Side-chain changes in a nanobody designed against a VapC45 PIN-like protein

The starting design is a nanobody modelled against a largely helical patch of a VapC45 PIN-like domain-containing protein from Gammaproteobacteria. Plausible as they may be, the structures and binding effects described here are all computed, not measured.

Target sequence: MQIFIDENLSRNIALALHHLQTLLPEQHTIQHAIDKFGGYGTPDEIWLKTLIDEGNWVILSKDKFDKNAPEIHAFRAAGIPIFHLDKQWSKHSGWEEAMRLLKWWPDISRLVNSATQPMWYEVLWAHNPKLKGRPLKK

Starting nanobody: QVQLQESGGGLVQPGGSLRLSCAASGSIDEILRMGWYRQAPGKQRELVAAIGRTGSTNYADSVKGRFTISRDNAKNTVYLQMNSLKPEDTAVYYCTAIPFSTLEVYWGQGTQVTVSS

Folding the sequences together gives this model.
Amino acid sequence: MQIFIDENLSRNIALALHHLQTLLPEQHTIQHAIDKFGGYGTPDEIWLKTLIDEGNWVILSKDKFDKNAPEIHAFRAAGIPIFHLDKQWSKHSGWEEAMRLLKWWPDISRLVNSATQPMWYEVLWAHNPKLKGRPLKK
Amino acid sequence: QVQLQESGGGLVQPGGSLRLSCAASGSIDEILRMGWYRQAPGKQRELVAAIGRTGSTNYADSVKGRFTISRDNAKNTVYLQMNSLKPEDTAVYYCTAIPFSTLEVYWGQGTQVTVSS
């Protein structure tokens, strides 16, 4: 699967995850918004439509999506799962985010590999969370 | 203001084939993505296949290698060729479309596919 990381998470974290993914059995690629679109500030309309058109994406995002927003319905119809980092992630340093994300990345990678339906996954800032998916609502 | 009309459902024996069609009409904007969902009795609606404007495709793991999605952009029509059908494929199949301009999701009324001996 192709994993898209929006610009609210560090590009360096995305690059590190991309390289470390090769140590896991799942053959995912990780791409940051800056690298896919050639810079910061790509309008939401452009990158949303691009991902929906391509359709082979999983989204990892920090507090950018309102789960009641119209784009969530479009992602569901396109078959794009979302892994949402809750608001607690923004209260920590980039290094702390990196360490915690690396700790859980094997579980995320397995869930991405089994995610055949448009699911919303909450990724909580907790010592030992269980990742639990739920269907994107209509 | 998009209407979706499915056709091609029916009864078929295991191992058989069906071809579903779905035509979009109404306010004809460019359609960004078209697809098929299915819902079996007592189960949640699930993605079967979807196809983008440029031909990029997605398939549920349960149908990979058996089903082929295609689209005719000039006719705003999507097709689902279903081969090697199994009783587990029995469901109502719904067409979906996402217009380029609005990102609103449109759904067809559904067509029944029944696979039984």
């Amino acid at each position: 699967m192709q994993i898209f990381i929006d610009e609210n998470l560090s590009r360096n974290i995305a690059l590190a995850l991309h390289h470390l993914q090769t140590l896991l059995p799942e053959q995912h690629t990780i791409q940051h918004a800056i690298d896919k679109f050639g810079g910061y500030g790509t309008p939401d309309e452009i990158w949303l439509k691009t991902l929906i058109d391509e359709g082979n994406w999983v989204i990892l995002s920090k507090d950018k999506f309102d789960k009641n927003a119209p784009e969530i319905h479009a992602f569901r119809a396109a078959g794009i799962p979302i892994f949402h980092l809750d608001k607690q992630w923004s209260k920590h340093s980039g290094w702390e985010e990196a360490m915690r994300l690396l700790k859980w990345w094997p579980d995320i990678s397995r869930l991405v590999n089994s995610a055949t339906q448009p699911m919303w996954y909450e990724v909580l800032w907790a010592h030992n969370p269980k990742l639990k998916g739920r269907p994107l609502k209509k | 203001q998009v209407q979706l009309q499915e056709s091609g459902g029916g009864l078929v024996q295991p191992g058989g084939s069906l071809r579903l069609s779905c035509a979009a009409s109404g306010s004809i904007d460019e359609i960004l993505r078209m697809g098929w969902y299915r819902q079996a009795p007592g189960k949640q609606r699930e993605l079967v296949a979807a196809i983008g404007r440029t031909g990029s495709t997605n398939y549920a793991d349960s149908v990979k290698g058996r089903f082929t999605i295609s689209r005719d952009n000039a006719k705003n029509t999507v097709y689902l060729q279903m081969n090697s059908l199994k009783p587990e494929d029995t469901a109502v199949y719904y067409c979906t479309a996402i217009p380029f301009s609005t990102l609103e999701v449109y759904w067809g009324q559904g067509t029944q596919v029944t696979v039984s001996s």

Residues are numbered sequentially along each chain, not by an antibody scheme. In the binder's first loop, CDR1, Leu32 lies against target Lys49, Ile52 and Asp53, while Arg33 hydrogen-bonds to the backbone of the latter two. In CDR2, Arg53 forms a salt bridge with target Asp53, and Ser56, Thr57 and Asn58 follow target Glu54 to Asn56, where a helix gives way to a loop. CDR3 sets Phe100 and Leu103 against target Lys49, and Ile98 and Val105 against a second helix around Ala74 and Ala77. Framework Tyr37 also meets that helix.

The first variant changes isoleucine 98 to leucine and phenylalanine 100 to asparagine, and scores far below the starting design. Binder Ile98 covered target Ala74 and Ala77, and Phe100 met Lys49 through close contact and a backbone hydrogen bond. The variant cannot be placed reliably on the target. Reshaping one nonpolar side chain and making the other polar may spoil the fit of CDR3, but their effects cannot be separated. The start remains the working design.

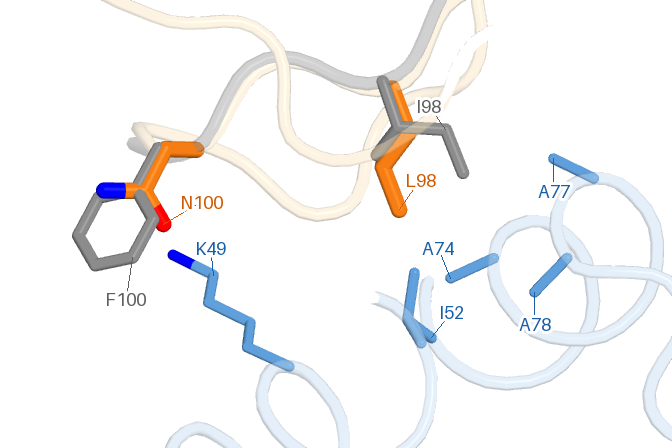
Isoleucine 98 to leucine and phenylalanine 100 to asparagine near target Lys49, Ala74 and Ala77, with old side chains gray, new ones orange and target residues blue. The close-ups each come from a single predicted structure, whose polar contacts are dashed; only those that persist from model to model count as bonds in the text.

Changing glycine 52 to arginine and asparagine 58 to alanine, both in CDR2, is predicted to destabilize the complex greatly. Binder Gly52 only grazed target Asp53, while Asn58 hydrogen-bonded to Asn56 and the Gly55 backbone. No dependable arrangement emerges. Alanine cannot supply side-chain hydrogen bonds, and arginine may not fit where glycine sat, so either could be responsible.

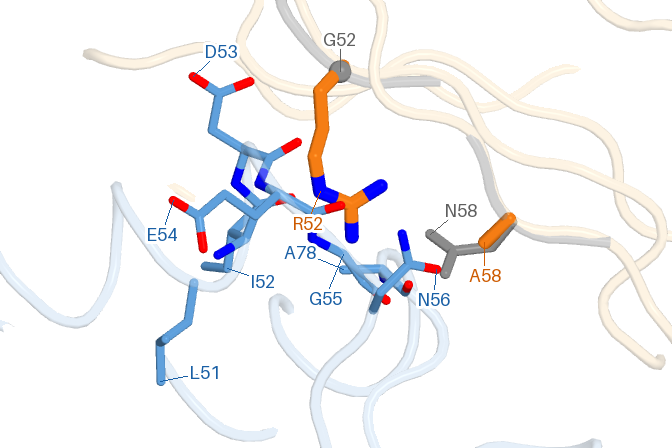
Glycine 52 to arginine and asparagine 58 to alanine, overlaid on the earlier pose near target Asp53 to Asn56.

With threonine 96 to tyrosine and phenylalanine 100 to leucine, the nanobody is expected to be a stronger binder. In CDR3, Thr96 scarcely reached target Ala77, whereas Tyr96 rests against it and hydrogen-bonds to its backbone. Leu100 preserves the contacts with target Lys49. Elsewhere, binder Thr54 gains a hydrogen bond to target Asp53 and binder Gln44 takes over from Leu47 in bonding to target Gln117, while the bond to the target's Gly55 backbone and a contact with its Thr116 are lost. The tyrosine's longer reach is a plausible explanation, though neither change is tested alone. Both enter the working design.

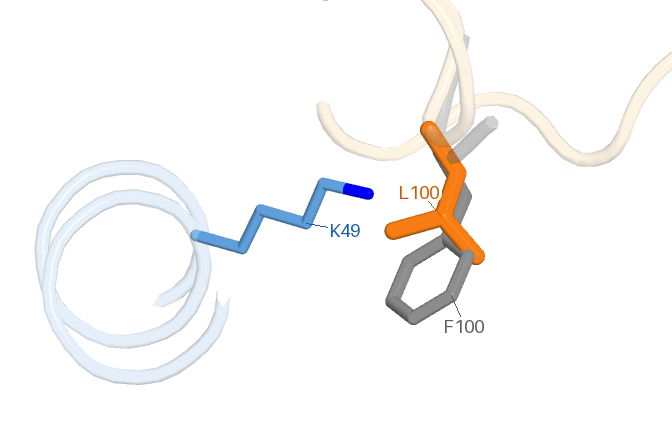
Phenylalanine 100 to leucine beside target Lys49.

Changing leucine 103 to glutamate gives a variant that scores far below this new working design. The CDR3 leucine lay against target Lys49 and Ile52, and the variant has no convincing placement. Although glutamate might seem a good partner for lysine, the position probably depends on nonpolar contact with the isoleucine and the lysine's carbon chain. Nearby target Glu71 may also repel it.

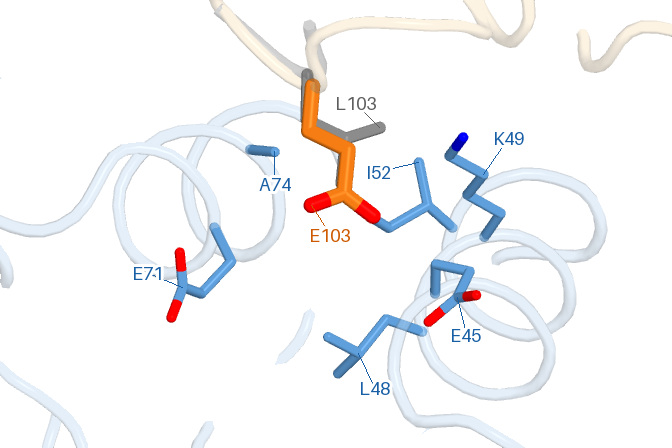
Leucine 103 to glutamate among target Lys49, Ile52 and Glu71.

The single change of glycine 52 to aspartate is predicted to destabilize the complex severely. The binder's glycine made only marginal contact with target Asp53, yet its replacement leaves the binding geometry unresolved. A carboxylate near target Asp53 and Glu54 may be repelled, or the loop may simply need the small size and backbone freedom of glycine.

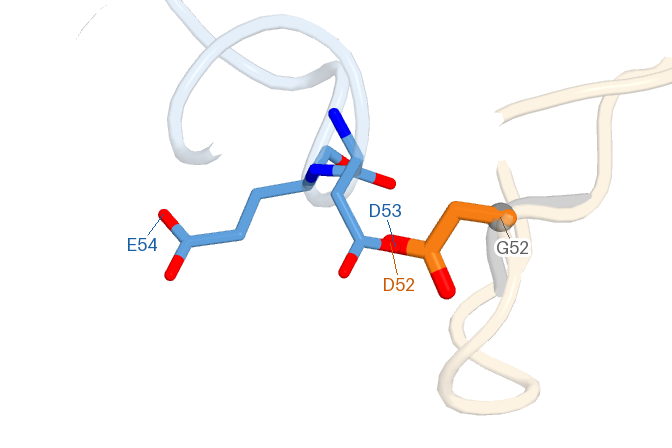
Glycine 52 to aspartate, overlaid on the earlier pose beside target Asp53 and Glu54.

A variant changing isoleucine 98 to tyrosine is expected to be a much weaker binder. In the working design, this CDR3 residue sits against target Ala74. No trustworthy structure is obtained with tyrosine, whose ring may be too large for the space against the helix. The earlier variant containing Leu98 is also consistent with a need for a particular shape here.

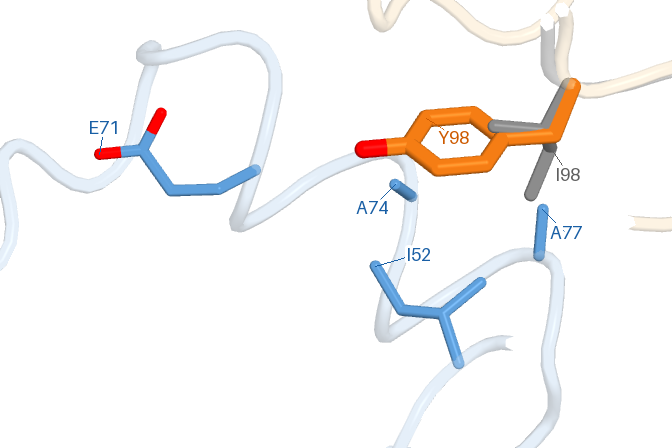
Isoleucine 98 to tyrosine, overlaid on the earlier pose near target Ile52, Ala74 and Ala77.

Together, glycine 52 to tyrosine and threonine 54 to lysine score far below the working design. Binder Thr54 touched and hydrogen-bonded to target Asp53, and the variant's contacts cannot be assigned. Lysine offers a complementary charge but may overshoot a partner suited to a short hydroxyl side chain, while tyrosine may crowd the glycine's position.

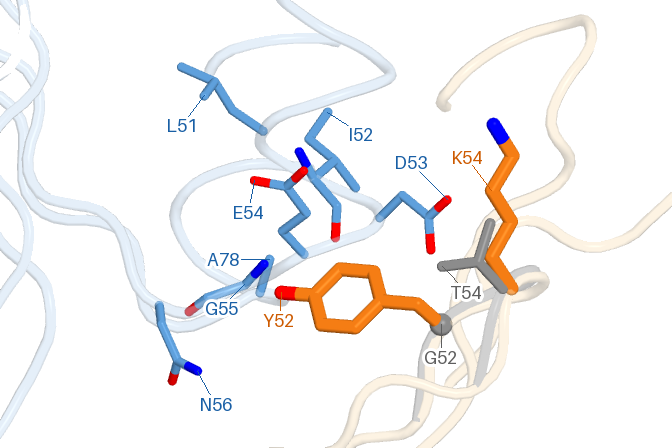
Glycine 52 to tyrosine and threonine 54 to lysine, overlaid on the earlier pose near target Ile52 to Asn56.

In CDR1, changing leucine 32 to glutamate is predicted to destabilize the complex sharply. The leucine spanned target Lys49, Ile52 and Asp53, and the variant finds no well-defined position. As at binder position 103, the cost of placing a charge against Ile52, with an acidic neighbor close by, probably outweighs any attraction to Lys49.

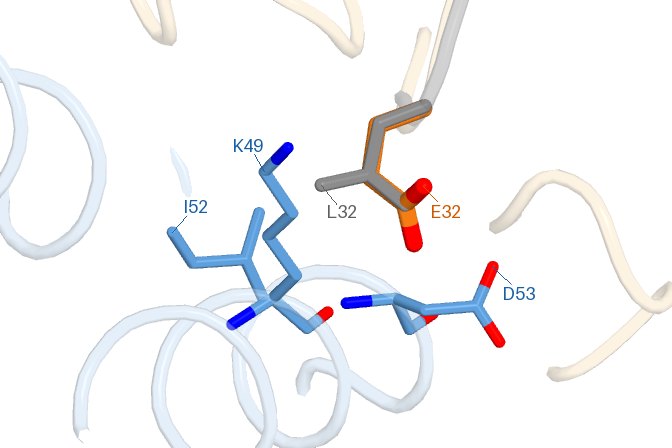
Leucine 32 to glutamate beside target Lys49, Ile52 and Asp53.

Changing arginine 33 to alanine and threonine 54 to valine is expected to make a far weaker binder. Binder Arg33 hydrogen-bonded to the backbone of target Ile52 and Asp53 and leaned against Ile52 and Ala78. Alanine lacks that reach, and valine keeps threonine's shape without a hydroxyl to offer Asp53. The variant cannot be positioned with confidence, and either loss could explain it.

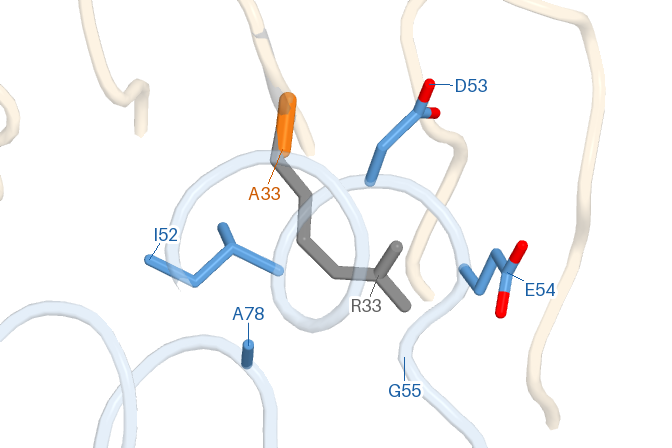
Arginine 33 to alanine, overlaid on the earlier pose near target Ile52, Asp53 and Ala78.

The change of asparagine 58 to glutamine is predicted to stabilize the complex. In the working design, this CDR2 asparagine touched target Gly55 and hydrogen-bonded to Asn56 and the Glu54 backbone. Glutamine, the same amide on a longer stem, simply rests against Asn56. Since hydrogen bonds are lost, the contacts do not explain the gain. Gln58 is carried forward.

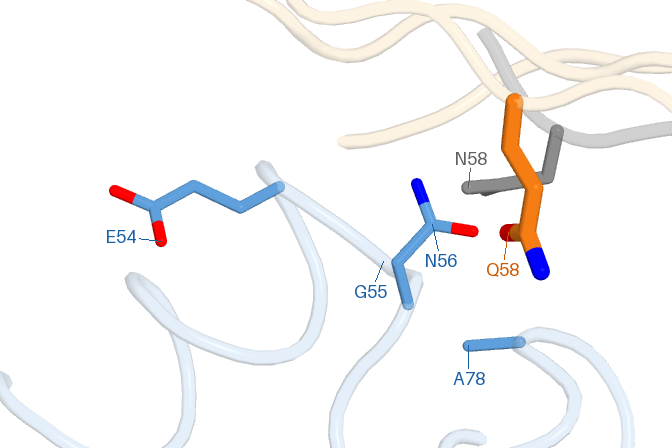
Asparagine 58 to glutamine near target Glu54, Gly55 and Asn56.

A variant combining leucine 32 to asparagine with leucine 103 to tyrosine scores about level with the working design. Binder Asn32 gives up target Ile52 but still touches Asp53 and hydrogen-bonds to the Lys49 backbone. Binder Tyr103 retains target Lys49, Ile52 and Glu71 and extends to Leu48, Pro70 and Ala74. Binder Ile98 also reaches Ile52, while Leu100 no longer lies against Lys49. The broad ring may offset the lost nonpolar contact. Neither change is kept.

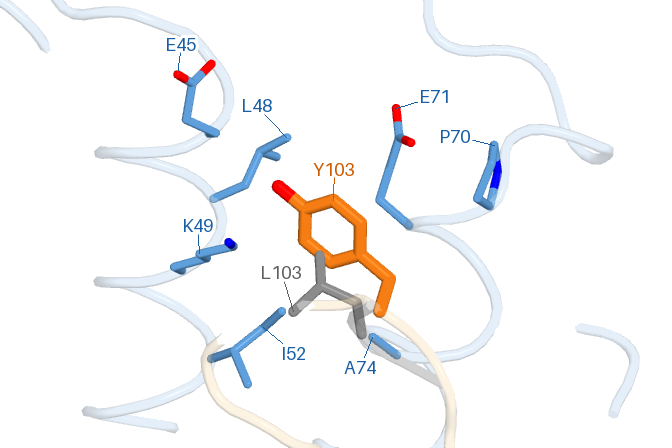
Leucine 103 to tyrosine among target Leu48, Lys49, Ile52, Pro70, Glu71 and Ala74.

With leucine 32 to phenylalanine and leucine 100 to proline, a much weaker binder is expected. Binder Phe32 keeps target Lys49 and Asp53 but loses Ile52, and Pro100 retains only the backbone hydrogen bond to Lys49. Binder Thr54 also loses its hold on Asp53. The bulkier ring or the rigid proline may shift the loops enough to disturb CDR2.

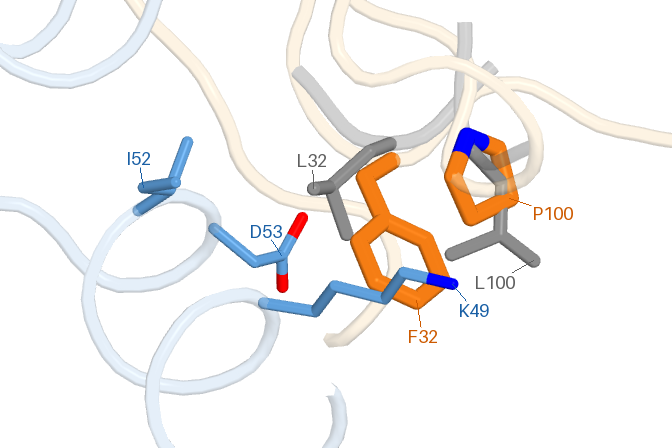
Leucine 32 to phenylalanine and leucine 100 to proline beside target Lys49, Ile52 and Asp53.

The variant changing threonine 54 to serine scores above the working design. Serine preserves this CDR2 position's backbone and side-chain hydrogen bonds to target Asp53, while giving up threonine's packing contact. This suggests that the hydroxyl is the useful part and the methyl group is unhelpful beside the carboxylate. Ser54 joins the working design.

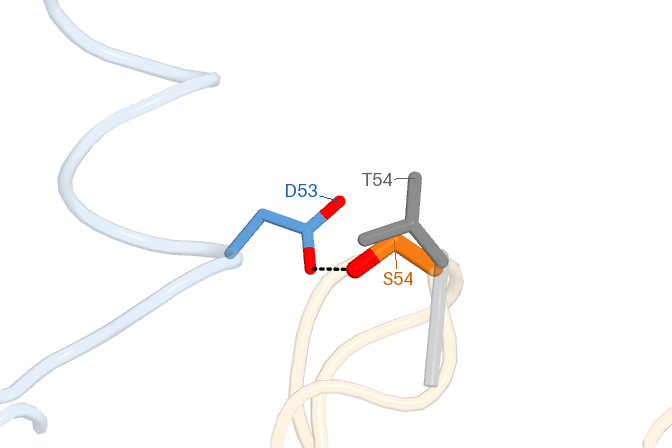
Threonine 54 to serine beside target Asp53.

Changing tyrosine 96 to lysine is predicted to destabilize the complex substantially. Like the tyrosine, binder Lys96 touches target Ala77 and hydrogen-bonds to its backbone. The differences lie nearby: binder Ile98 gains contact with Ala77, but framework Tyr37 loses both that residue and its hydrogen bond to the target's Arg76 backbone. An aromatic ring at 96 may support Tyr37 in a way that a flexible, charged chain cannot.

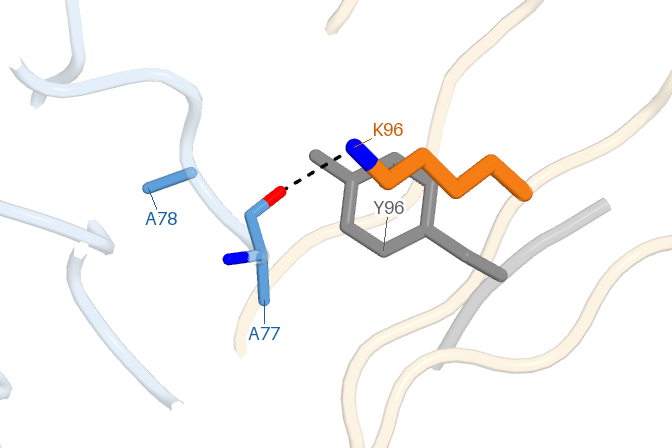
Tyrosine 96 to lysine beside target Ala77 and Ala78.

Arginine 53 to glutamine, paired with serine 101 to aspartate, is predicted to leave stability essentially unchanged. Despite its salt bridge in the starting design, binder Arg53 by now only brushes target Asp53, and Gln53 bonds to that residue through its own backbone. Binder position 101 stays at the fringe of target Lys49 with either side chain. Both side chains appear peripheral, and the changes are not adopted.

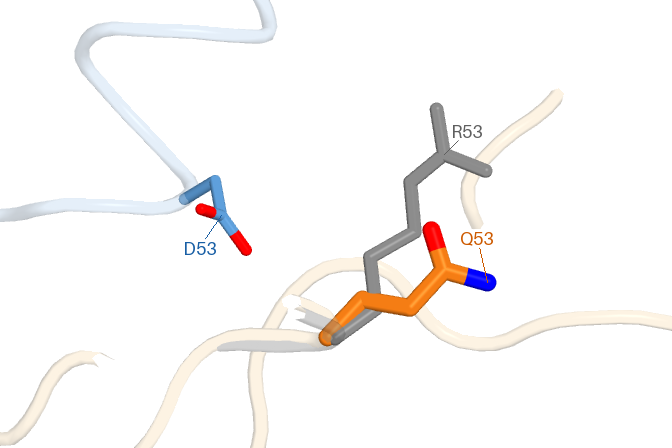
Binder arginine 53 to glutamine beside target Asp53.

A variant with glycine 52 to arginine and glutamine 58 to threonine scores far below the working design. It yields no reliable model of the complex. Threonine may be too short to keep the glutamine's contact with target Asn56. Given the other replacements of binder Gly52, however, crowding near target Asp53 is a likely contributor, even with a complementary charge.

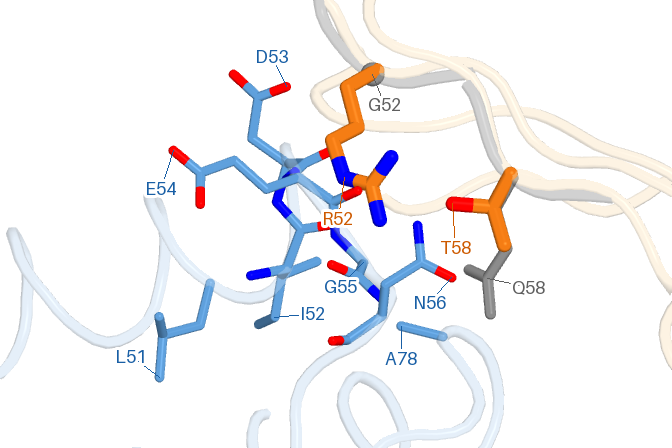
Glycine 52 to arginine and glutamine 58 to threonine, overlaid on the earlier pose near target Asp53 to Asn56.

Changing leucine 32 to alanine and glycine 52 to tyrosine is expected to give a far weaker binder. Its placement is again uncertain. Alanine is probably too small to cover target Lys49, Ile52 and Asp53 as the leucine did, and tyrosine adds bulk where CDR2 seems to have no room. The loss cannot be assigned to either alone.

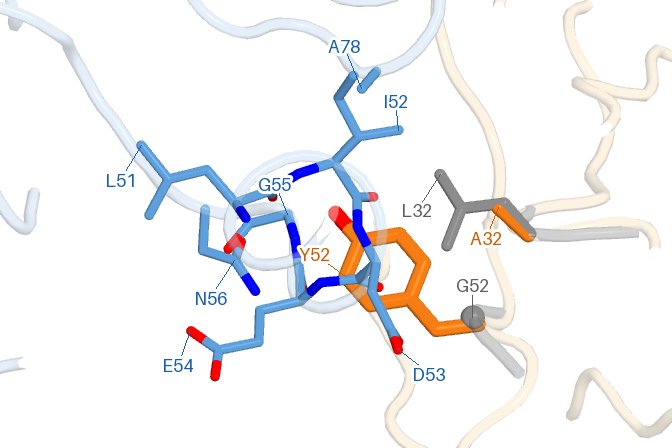
Leucine 32 to alanine and glycine 52 to tyrosine, overlaid on the earlier pose near target Ile52 to Asn56.

The best design overall carries threonine 54 to serine, asparagine 58 to glutamine, threonine 96 to tyrosine and phenylalanine 100 to leucine. It scores far above the start, and its interface is predicted with moderate confidence.

Final nanobody: QVQLQESGGGLVQPGGSLRLSCAASGSIDEILRMGWYRQAPGKQRELVAAIGRSGSTQYADSVKGRFTISRDNAKNTVYLQMNSLKPEDTAVYYCYAIPLSTLEVYWGQGTQVTVSS

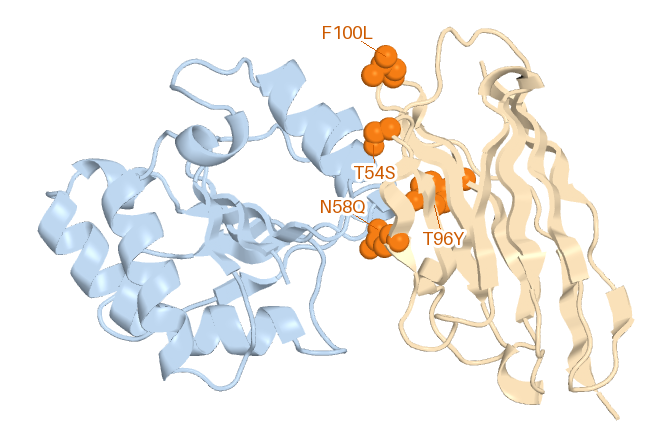
The final complex, with the target pale blue, the binder pale orange and side chains that differ from the start as orange spheres.

Against this target, the predictions favor uncharged, mostly nonpolar cover over Lys49 and Ile52, supplied by leucines at binder positions 32, 100 and 103, with Asn32 and Tyr103 tolerated as a pair. Along the target helix bearing Ala74 and Ala77, they favor aliphatic Ile98 and Val105, with tyrosines at 37 and 96 hydrogen-bonding to the target backbone. The favored polar contacts come from binder Arg33 at the backbone of target Ile52 and Asp53, a small hydroxyl side chain at 54 facing Asp53, and glutamine at 58 beside target Asn56.

The predictions also favor keeping binder Gly52, since every variant replacing it scores far lower, although only aspartate is tested alone. They disfavor glutamate at 32 or 103 despite the nearby target lysine, tyrosine at 98, and lysine at 96.